Editing a nanobody against ribosome-binding factor A

The target is ribosome-binding factor A from Borreliaceae, possibly just one domain of it: MYKNIKKFKLESFIAQEIGNLIVSGGIKDPRIHSFLTVVKVEFSKDLINAKVFMGSIKEGASLDNAVKALNNAKGFIQSQIIKRIKVRSTPKLLFVKDDSLSKSFYVNKLIEGLNTTREN

The starting nanobody, numbered sequentially like the target: QVQLVESGGGLVQAGGSLRLSCTASGRTSSLNGTAWFRQAPGKEREFLATVNLISGSTYYMDSVKGRFTISRDKGKNTVYLQMDSLKPEDTAVYYCTARAGAYGPVYYWGQGTQVTVSS

Predicted structure:
Amino acid sequence: MYKNIKKFKLESFIAQEIGNLIVSGGIKDPRIHSFLTVVKVEFSKDLINAKVFMGSIKEGASLDNAVKALNNAKGFIQSQIIKRIKVRSTPKLLFVKDDSLSKSFYVNKLIEGLNTTREN
Amino acid sequence: QVQLVESGGGLVQAGGSLRLSCTASGRTSSLNGTAWFRQAPGKEREFLATVNLISGSTYYMDSVKGRFTISRDKGKNTVYLQMDSLKPEDTAVYYCTARAGAYGPVYYWGQGTQVTVSS
């Protein structure tokens, strides 16, 4: 019970910090562009590992390259997160792609001409 | 609220050049990235290029790398797409989009500008 409350808070915090690193340009790899989005973070039951689901409003090769770059940079990303959560270690991160955002956003934008789309 | 307006589209012969502009107005201080997409009739929307409005870093899809250049002005309110060595297959409606927020971002879109490349 208490670990589940901590786990949920950590998942949200890690998602936010990865988003901040991407937006700020803190990861020096051109494949990690500002239009990448953290969809969710899911911890393993033992809190040793975490999957980071990455999306983009455009699926395909751009997202694949970005996920490869993020996995290559996961050591750096983990070190930045440790500084913020003030624990001895973070879970080991595995970045994976999630295409649900691009499909939903594409249909909605073309139909309504909306100047705004929220992800979730 | 942010509004985006694309301009600079038109008719051009193959091998020619065009420069598209995307001008943002409204609450633009929260924008962190701008990208260009295009959509040809009967085809899916295609991502082309993006610029990070904080770092200035750019990214291009292979289909346009070396021919297209994304850039921004100093005020970050206008982003350009310079398109060189244009081909008939570049014919499409070109859209800019801008992003605000880090987690749970909001996306803004323009109405598009037509580019037609004749042979």
């Amino acid at each position: 019970m208490y670990k589940n409350i901590k786990k949920f808070k950590l998942e949200s915090f890690i998602a936010q910090e990865i988003g901040n690193l991407i937006v700020s340009g803190g990861i020096k790899d051109p494949r990690i562009h500002s239009f990448l989005t953290v969809v969710k973070v899911e911890f393993s039951k033992d809190l040793i590992n975490a999957k980071v689901f990455m999306g983009s409003i455009k699926e395909g090769a751009s997202l694949d390259n970005a996920v490869k770059a993020l996995n290559n940079a996961k050591g750096f990303i983990q070190s930045q997160i440790i500084k913020r959560i003030k624990v001895r270690s973070t879970p080991k991160l595995l970045f994976v792609k999630d295409d649900s955002l691009s499909k939903s956003f594409y249909v909605n934008k073309l139909i309504e001409g909306l100047n705004t789309t929220r992800e979730n | 609220q942010v509004q985006l307006v694309e301009s600079g589209g038109g008719l051009v012969q193959a091998g020619g050049s065009l420069r598209l502009s995307c001008t943002a107005s409204g609450r633009t201080s929260s924008l962190n990235g701008t990208a260009w997409f295009r959509q040809a009739p009967g085809k899916e929307r295609e991502f082309l290029a993006t610029v990070n409005l904080i770092s200035g870093s750019t990214y291009y899809m292979d289909s346009v790398k070396g021919r297209f250049t994304i850039s921004r002005d100093k005020g970050k309110n206008t982003v350009y797409l310079q398109m060189d060595s244009l081909k008939p297959e570049d014919t499409a409606v070109y859209y800019c989009t801008a992003r605000a927020g880090a987690y749970g971002p909001v996306y803004y879109w323009g109405q598009g500008t037509q580019v037609t490349v004749s042979s």

Every structure here, and every verdict on whether binding rises, falls or holds, is computed rather than measured.

Round one makes N32F, T34I and T97S in the starting design, our first parent. N32 in CDR1 rests on the target's V23, while T34 grazes target F35 and T97 in CDR3 presses against it. How would you describe the predicted impact on binding? Strongly negative. No reliable pose emerges, so we cannot single out a culprit.

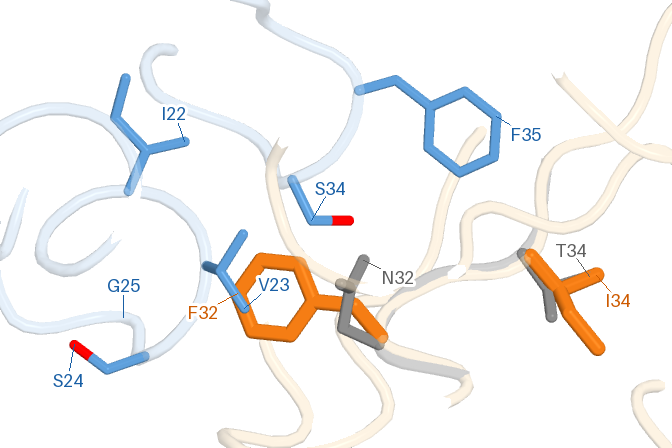
N32F and T34I, overlaid on the parent's pose near target V23 and F35, with old side chains gray, new ones orange and target residues blue. Dashes in these pictures mark polar contacts in a single prediction; the description keeps to bonds found in a majority of the models.

Round two tries I54T, S55T and Y107K. In CDR2, I54 touches target V23 and S24, and S55 skims S24 and G25. Y107 in CDR3 lies against target F35 and I57 and hydrogen-bonds to T37. Does predicted binding go down? Yes, steeply, with no trustworthy pose. Trading two greasy contacts for polar side chains may be the cost.

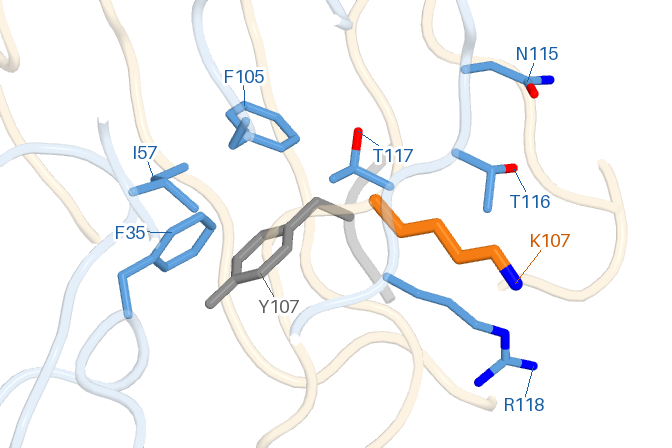
Y107K, overlaid on the parent's pose near target F35 and I57.

Next come T34N, N52T and Y103P. T34 grazes target F35, N52 in CDR2 hydrogen-bonds to the backbone of target V23 and touches S34, and Y103 in CDR3 covers target A15, Q16 and V38. How is predicted binding affected? Very negatively, and the placement becomes uncertain. Threonine may lack asparagine's reach, and proline cannot cover what a tyrosine does.

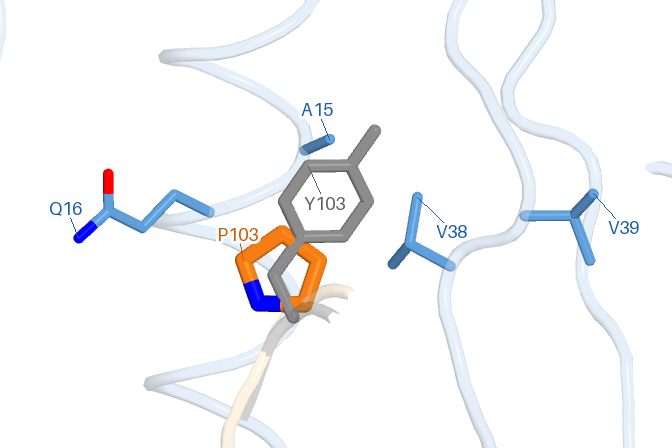
Y103P near target A15, Q16 and V38.

Now take T58L and R99L. T58 in CDR2 has no lasting contact. R99 in CDR3 hydrogen-bonds to the target's backbone at S34 and L36 and leans on F35. Does this pair hurt predicted binding? Yes, badly, leaving no dependable pose. Suspicion falls on R99L, since leucine's side chain cannot donate hydrogen bonds.

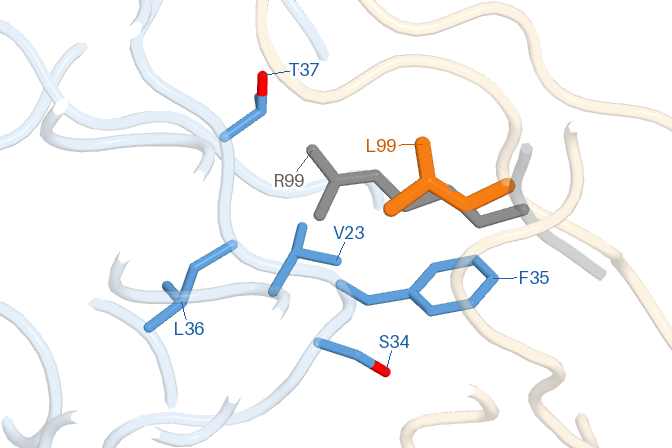
R99L near target S34, F35 and L36.

Round five pairs N32Y, at the contact with target V23, with Y107L, at the contact with target F35, T37 and I57. Can this variant be expected to out-bind the parent? No, it falls far short and has no convincing pose. Leucine may be a poor substitute for a flat ring, but the two edits cannot be separated.

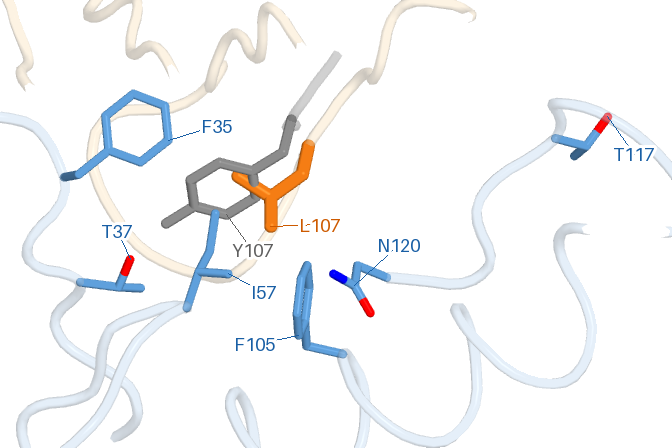
Y107L near target F35, T37 and I57.

Consider G33A in CDR1 with A98G and G104P in CDR3. G33 brushes target S34 and F35, A98 brushes F35, and G104 makes no regular contact. Where does the variant land in the predictions? Above the parent, which it replaces. The new methyl of A33 meets target F35, while G98 and P104 have no stable contacts. Better packing or a stiffer loop could be responsible, but the credit is shared.

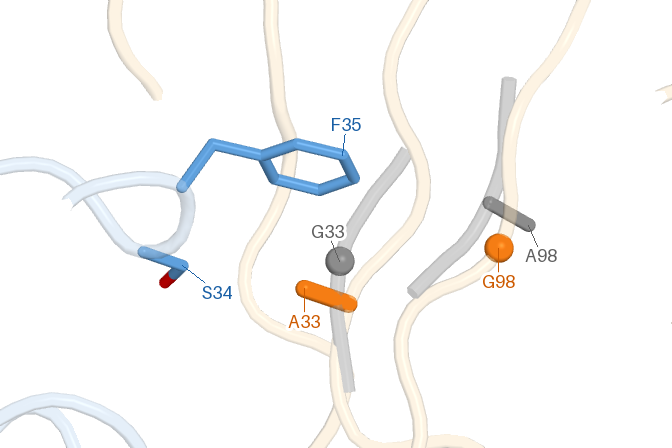
G33A and A98G beside target S34 and F35.

Round seven makes N32W alone, where asparagine touches target V23. What is the predicted impact? Negligible, so the parent stays. Tryptophan also touches V23, the pose shifts, and binder E44 gains a salt bridge to target K58. Bulk here seems tolerated but unrewarded.

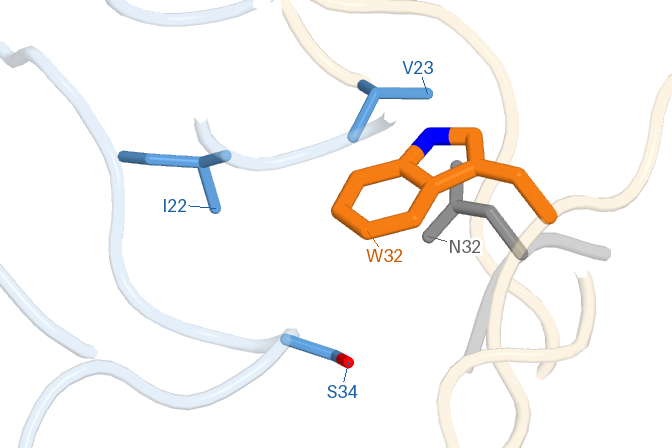
N32W near target I22, V23 and S34.

Next are T34P and T50V. T34 lightly touches target F35, and T50 in CDR2 now just skims target H33, S34 and F35. Is predicted binding going down? Yes, it drops. V50 settles against H33 and binder A33 reaches target S34, but P34 loses touch, the pose moves, and R99 comes off F35. Proline may distort the end of CDR1, though valine could also be at fault.

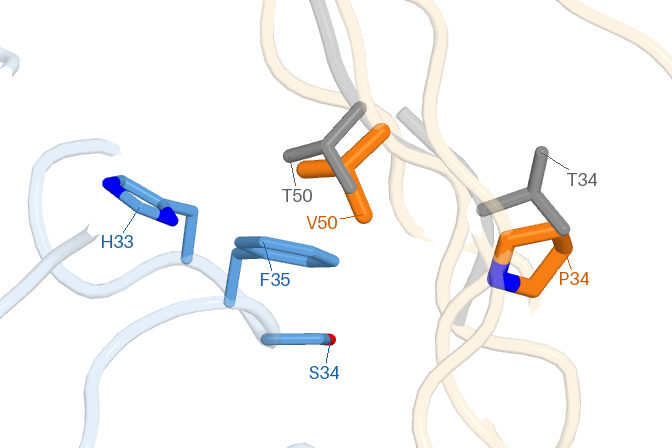
T50V and T34P near target H33, S34 and F35.

Round nine combines N52L, A102Y and Y103V. N52 hydrogen-bonds to target S34 and the V23 backbone, A102 in CDR3 sits against the target helix at G19 and N20, and Y103 covers target A15, Q16 and V38. What happens to predicted binding? It falls sharply, with no credible pose. Lost hydrogen bonds, crowding and a missing ring are all plausible causes.

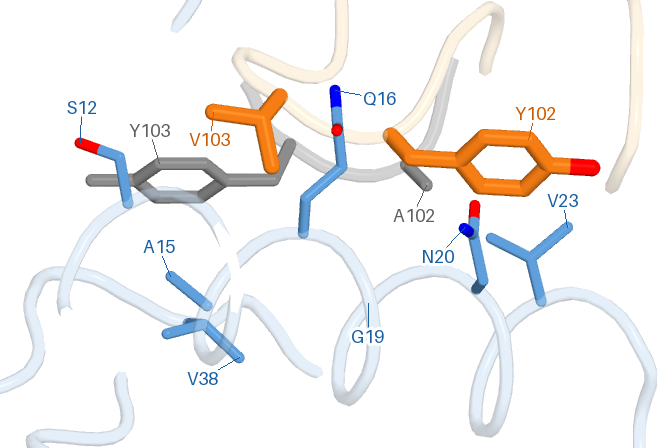
Y103V and A102Y, overlaid on the parent's pose near target A15, Q16, G19 and N20.

Now try V106K, at a CDR3 position with no persistent target contact. Does it hurt? No, predicted binding is essentially unchanged, and we keep the parent. Lysine finds no partner either, so its charge probably faces solvent.

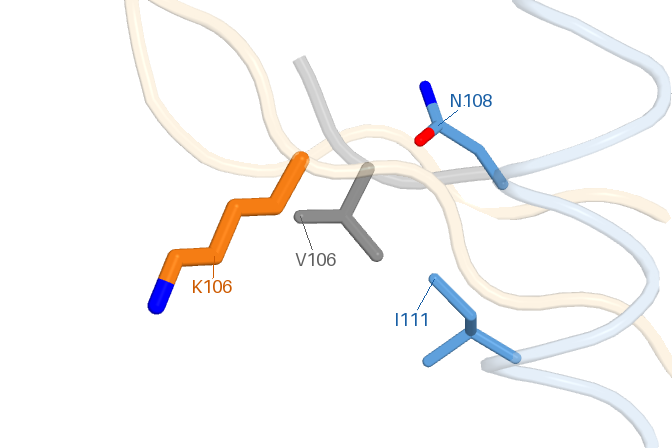
V106K with target N108 and I111.

Y107F removes the hydroxyl that hydrogen-bonds to target T37, from a ring lying against F35 and I57. Can it out-bind the parent? Yes, by prediction, and it becomes the new parent. F107 keeps the F35 contact. Framework residues F47 and M61 gain contacts with target H33 and S62 respectively, although R99 loses its bond to L36. Perhaps the hydroxyl did not repay the cost of shedding water, and a plain ring lets the binder seat better.

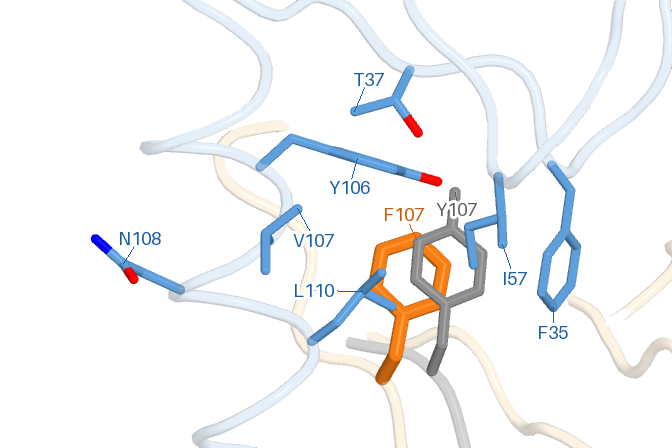
Y107F near target F35, T37 and I57.

Round twelve makes R99F. Here the arginine bonds to the backbone of target S34 and rests on F35. Where is the variant predicted to land? Far below the parent, without a reliable pose. A ring could pack, but it presumably cannot replace the hydrogen bonding.

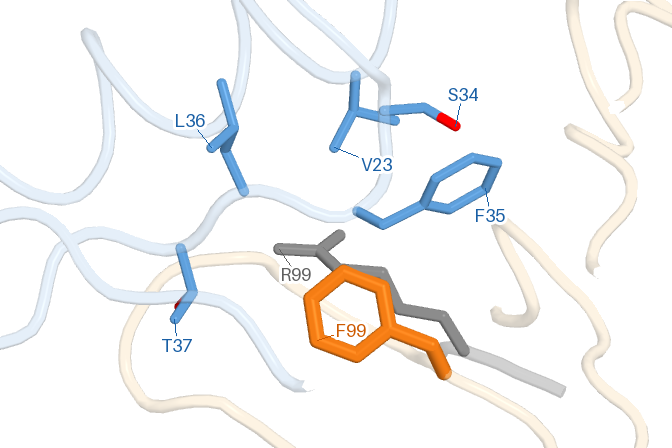
R99F near target S34, F35 and L36.

Then comes T50F, where threonine touches target H33. How would you describe its predicted impact? Strongly negative. F50 reaches target H33, S34 and F35, yet binder F37 loses F35, F47 loses H33, and I54 loses V23. The ring probably props the surfaces apart, gaining contacts at its neighbors' expense.

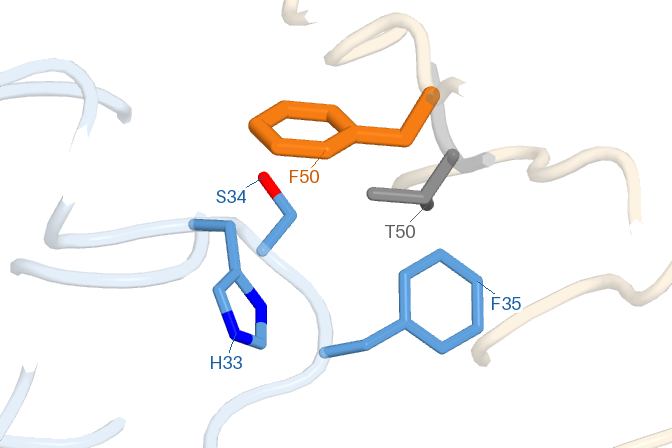
T50F beside target H33, S34 and F35.

Y103F removes another hydroxyl. This tyrosine covers target A15, Q16 and V38 and, in the current parent, hydrogen-bonds to the V39 backbone. Does predicted binding go down? No, it stays level, and the parent is retained. Phenylalanine keeps the packing without the bond, suggesting that the ring does the work.

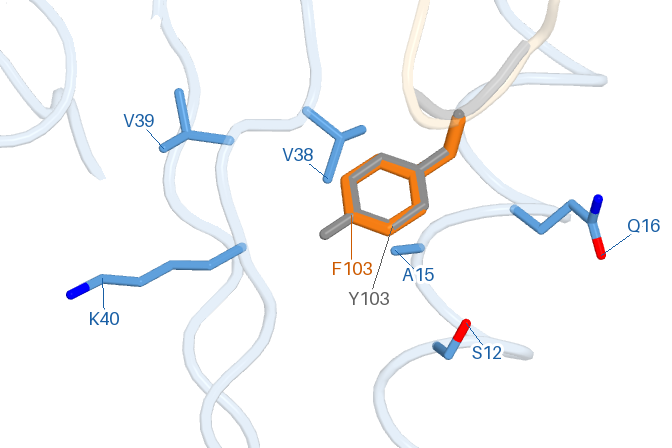
Y103F near target A15, Q16, V38 and V39.

Round fifteen joins N32V, against target V23, with V106I, which sits clear of the target. How is predicted binding affected? Positively, and both edits carry forward. V32 stays on V23, and I106 remains out of contact. R99 and A102 now touch V23 too, and R99 regains its bond to L36, while I54 leaves V23 and Y103 loses its bond to V39. A compact nonpolar group may help the loops close around the target's valine.

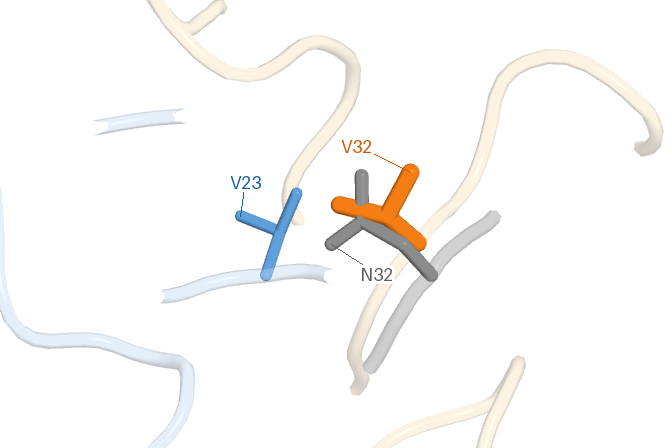
N32V beside target V23.

V32N now reverses the edit against target V23 while keeping I106. Does it hurt predicted binding? Yes, it does. Asparagine still touches V23 and I54 returns there, but R99 and A102 lose that contact and R99's bond to L36 disappears. This isolates a benefit from V32, probably because it suits a hydrophobic partner better than an amide does.

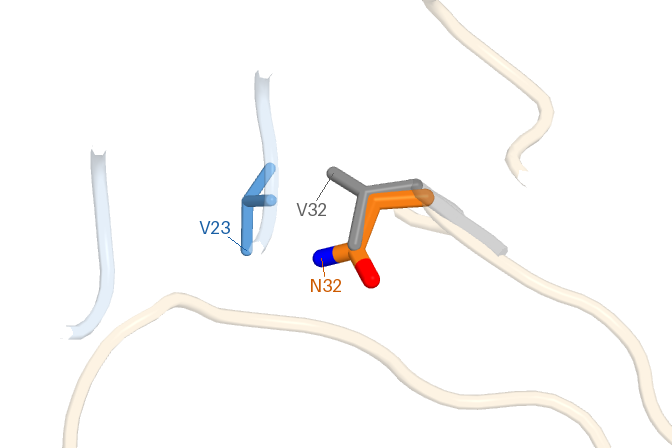
V32N beside target V23.

Round seventeen restores three starting residues through G98A, P104G and F107Y. G98 grazes target F35, P104 has no regular contact, and F107 lies against target F35 and I57. Can this variant beat the parent in predicted binding? No, it falls well short. Y107 bonds to T37 again and binder F47 moves from target H33 to K58, while F37 loses F35 and E44 loses its salt bridge to K58. The hydroxyl likely explains some of the drop, and the loop edits, whose contacts are unchanged, may add to it.

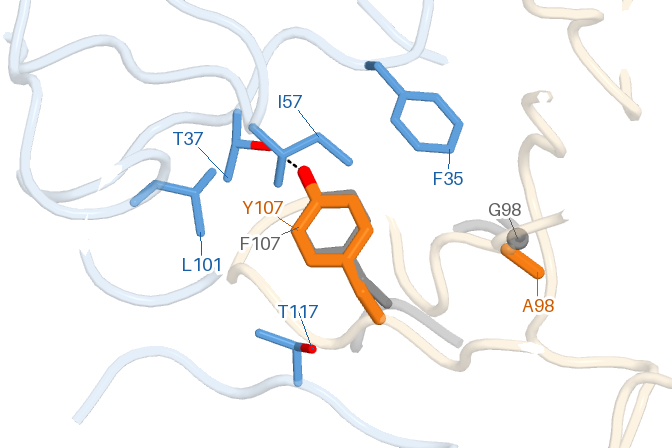
F107Y and G98A near target F35, T37 and I57.

Now R99L returns on its own. The arginine touches target V23 and F35 and bonds to the backbone of S34 and L36. Where does this variant land? Far below the parent in predicted binding. Leucine keeps only F35, the pose shifts, and binder F47 meets target K58 as E44's salt bridge breaks. As with phenylalanine, nonpolar packing seems unable to replace the backbone bonds.

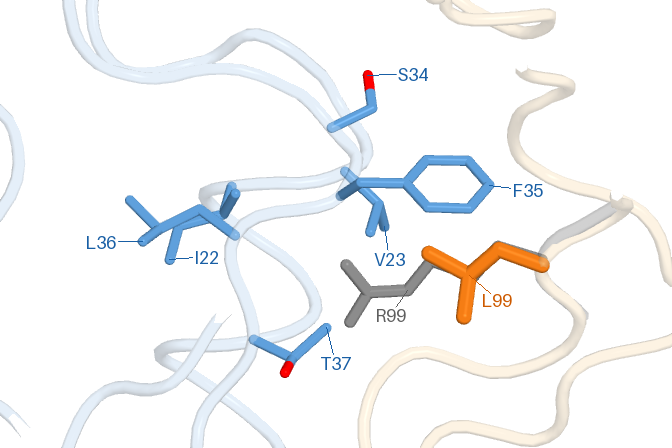
R99L near target V23, S34, F35 and L36.

Take T34V with A102I. T34 brushes target F35, and A102 fits against target G19, N20 and V23. What is the predicted impact? Negative. V34 still only brushes F35, I102 adds target Q16, and binder F47 gains K58, but R99 loses V23. Isoleucine may crowd the helix, although T34V could contribute.

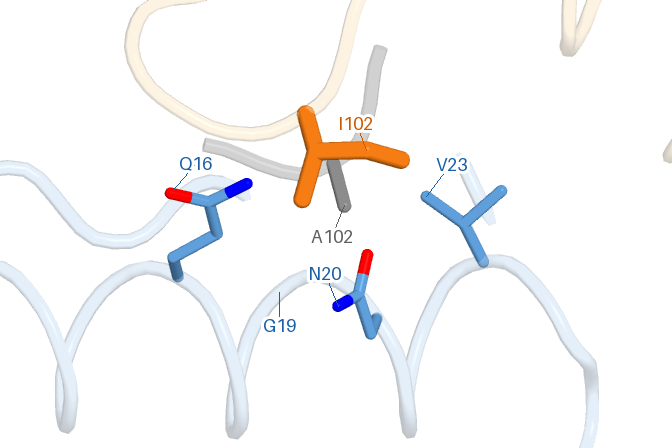
A102I near target Q16, G19, N20 and V23.

The best design is therefore the one from round fifteen, carrying N32V, G33A, A98G, G104P, V106I and Y107F. It is predicted to bind far better than the start, with a confidently modelled interface: QVQLVESGGGLVQAGGSLRLSCTASGRTSSLVATAWFRQAPGKEREFLATVNLISGSTYYMDSVKGRFTISRDKGKNTVYLQMDSLKPEDTAVYYCTGRAGAYPPIFYWGQGTQVTVSS

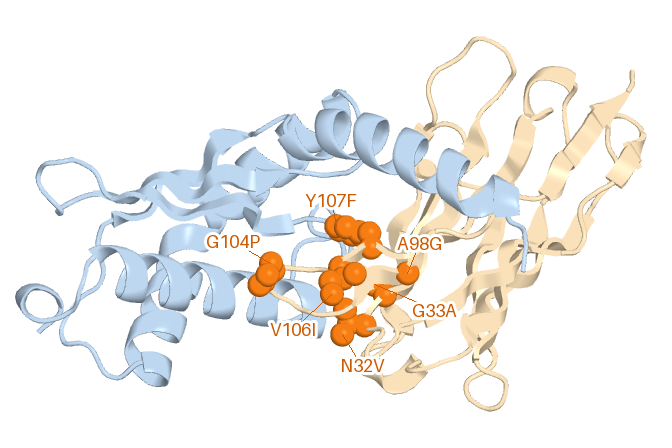
The final complex, with the target pale blue, the binder pale orange and side chains that differ from the start as orange spheres.

So what does this target want? The predictions favor arginine at binder position 99, bonding to the target's S34 and L36 backbone, amid nonpolar packing on target V23 and F35. That packing includes a compact valine at 32 and phenylalanine, in preference to tyrosine, at 107. At 103, either ring serves to cover target A15, Q16 and V38. Framework F37, F47 and W109 extend the interface over the target's I57 to E59 loop, where binder E44 pairs with K58.

The predictions also support keeping A33, G98 and P104 together, along with T34, the hydrogen-bonding N52 and a small residue at 102, though these were only tested in combinations. Position 106 appears tolerant. They argue against a nonpolar replacement for R99, a bulky ring at 50, and any extra contact won by displacing the neighbors.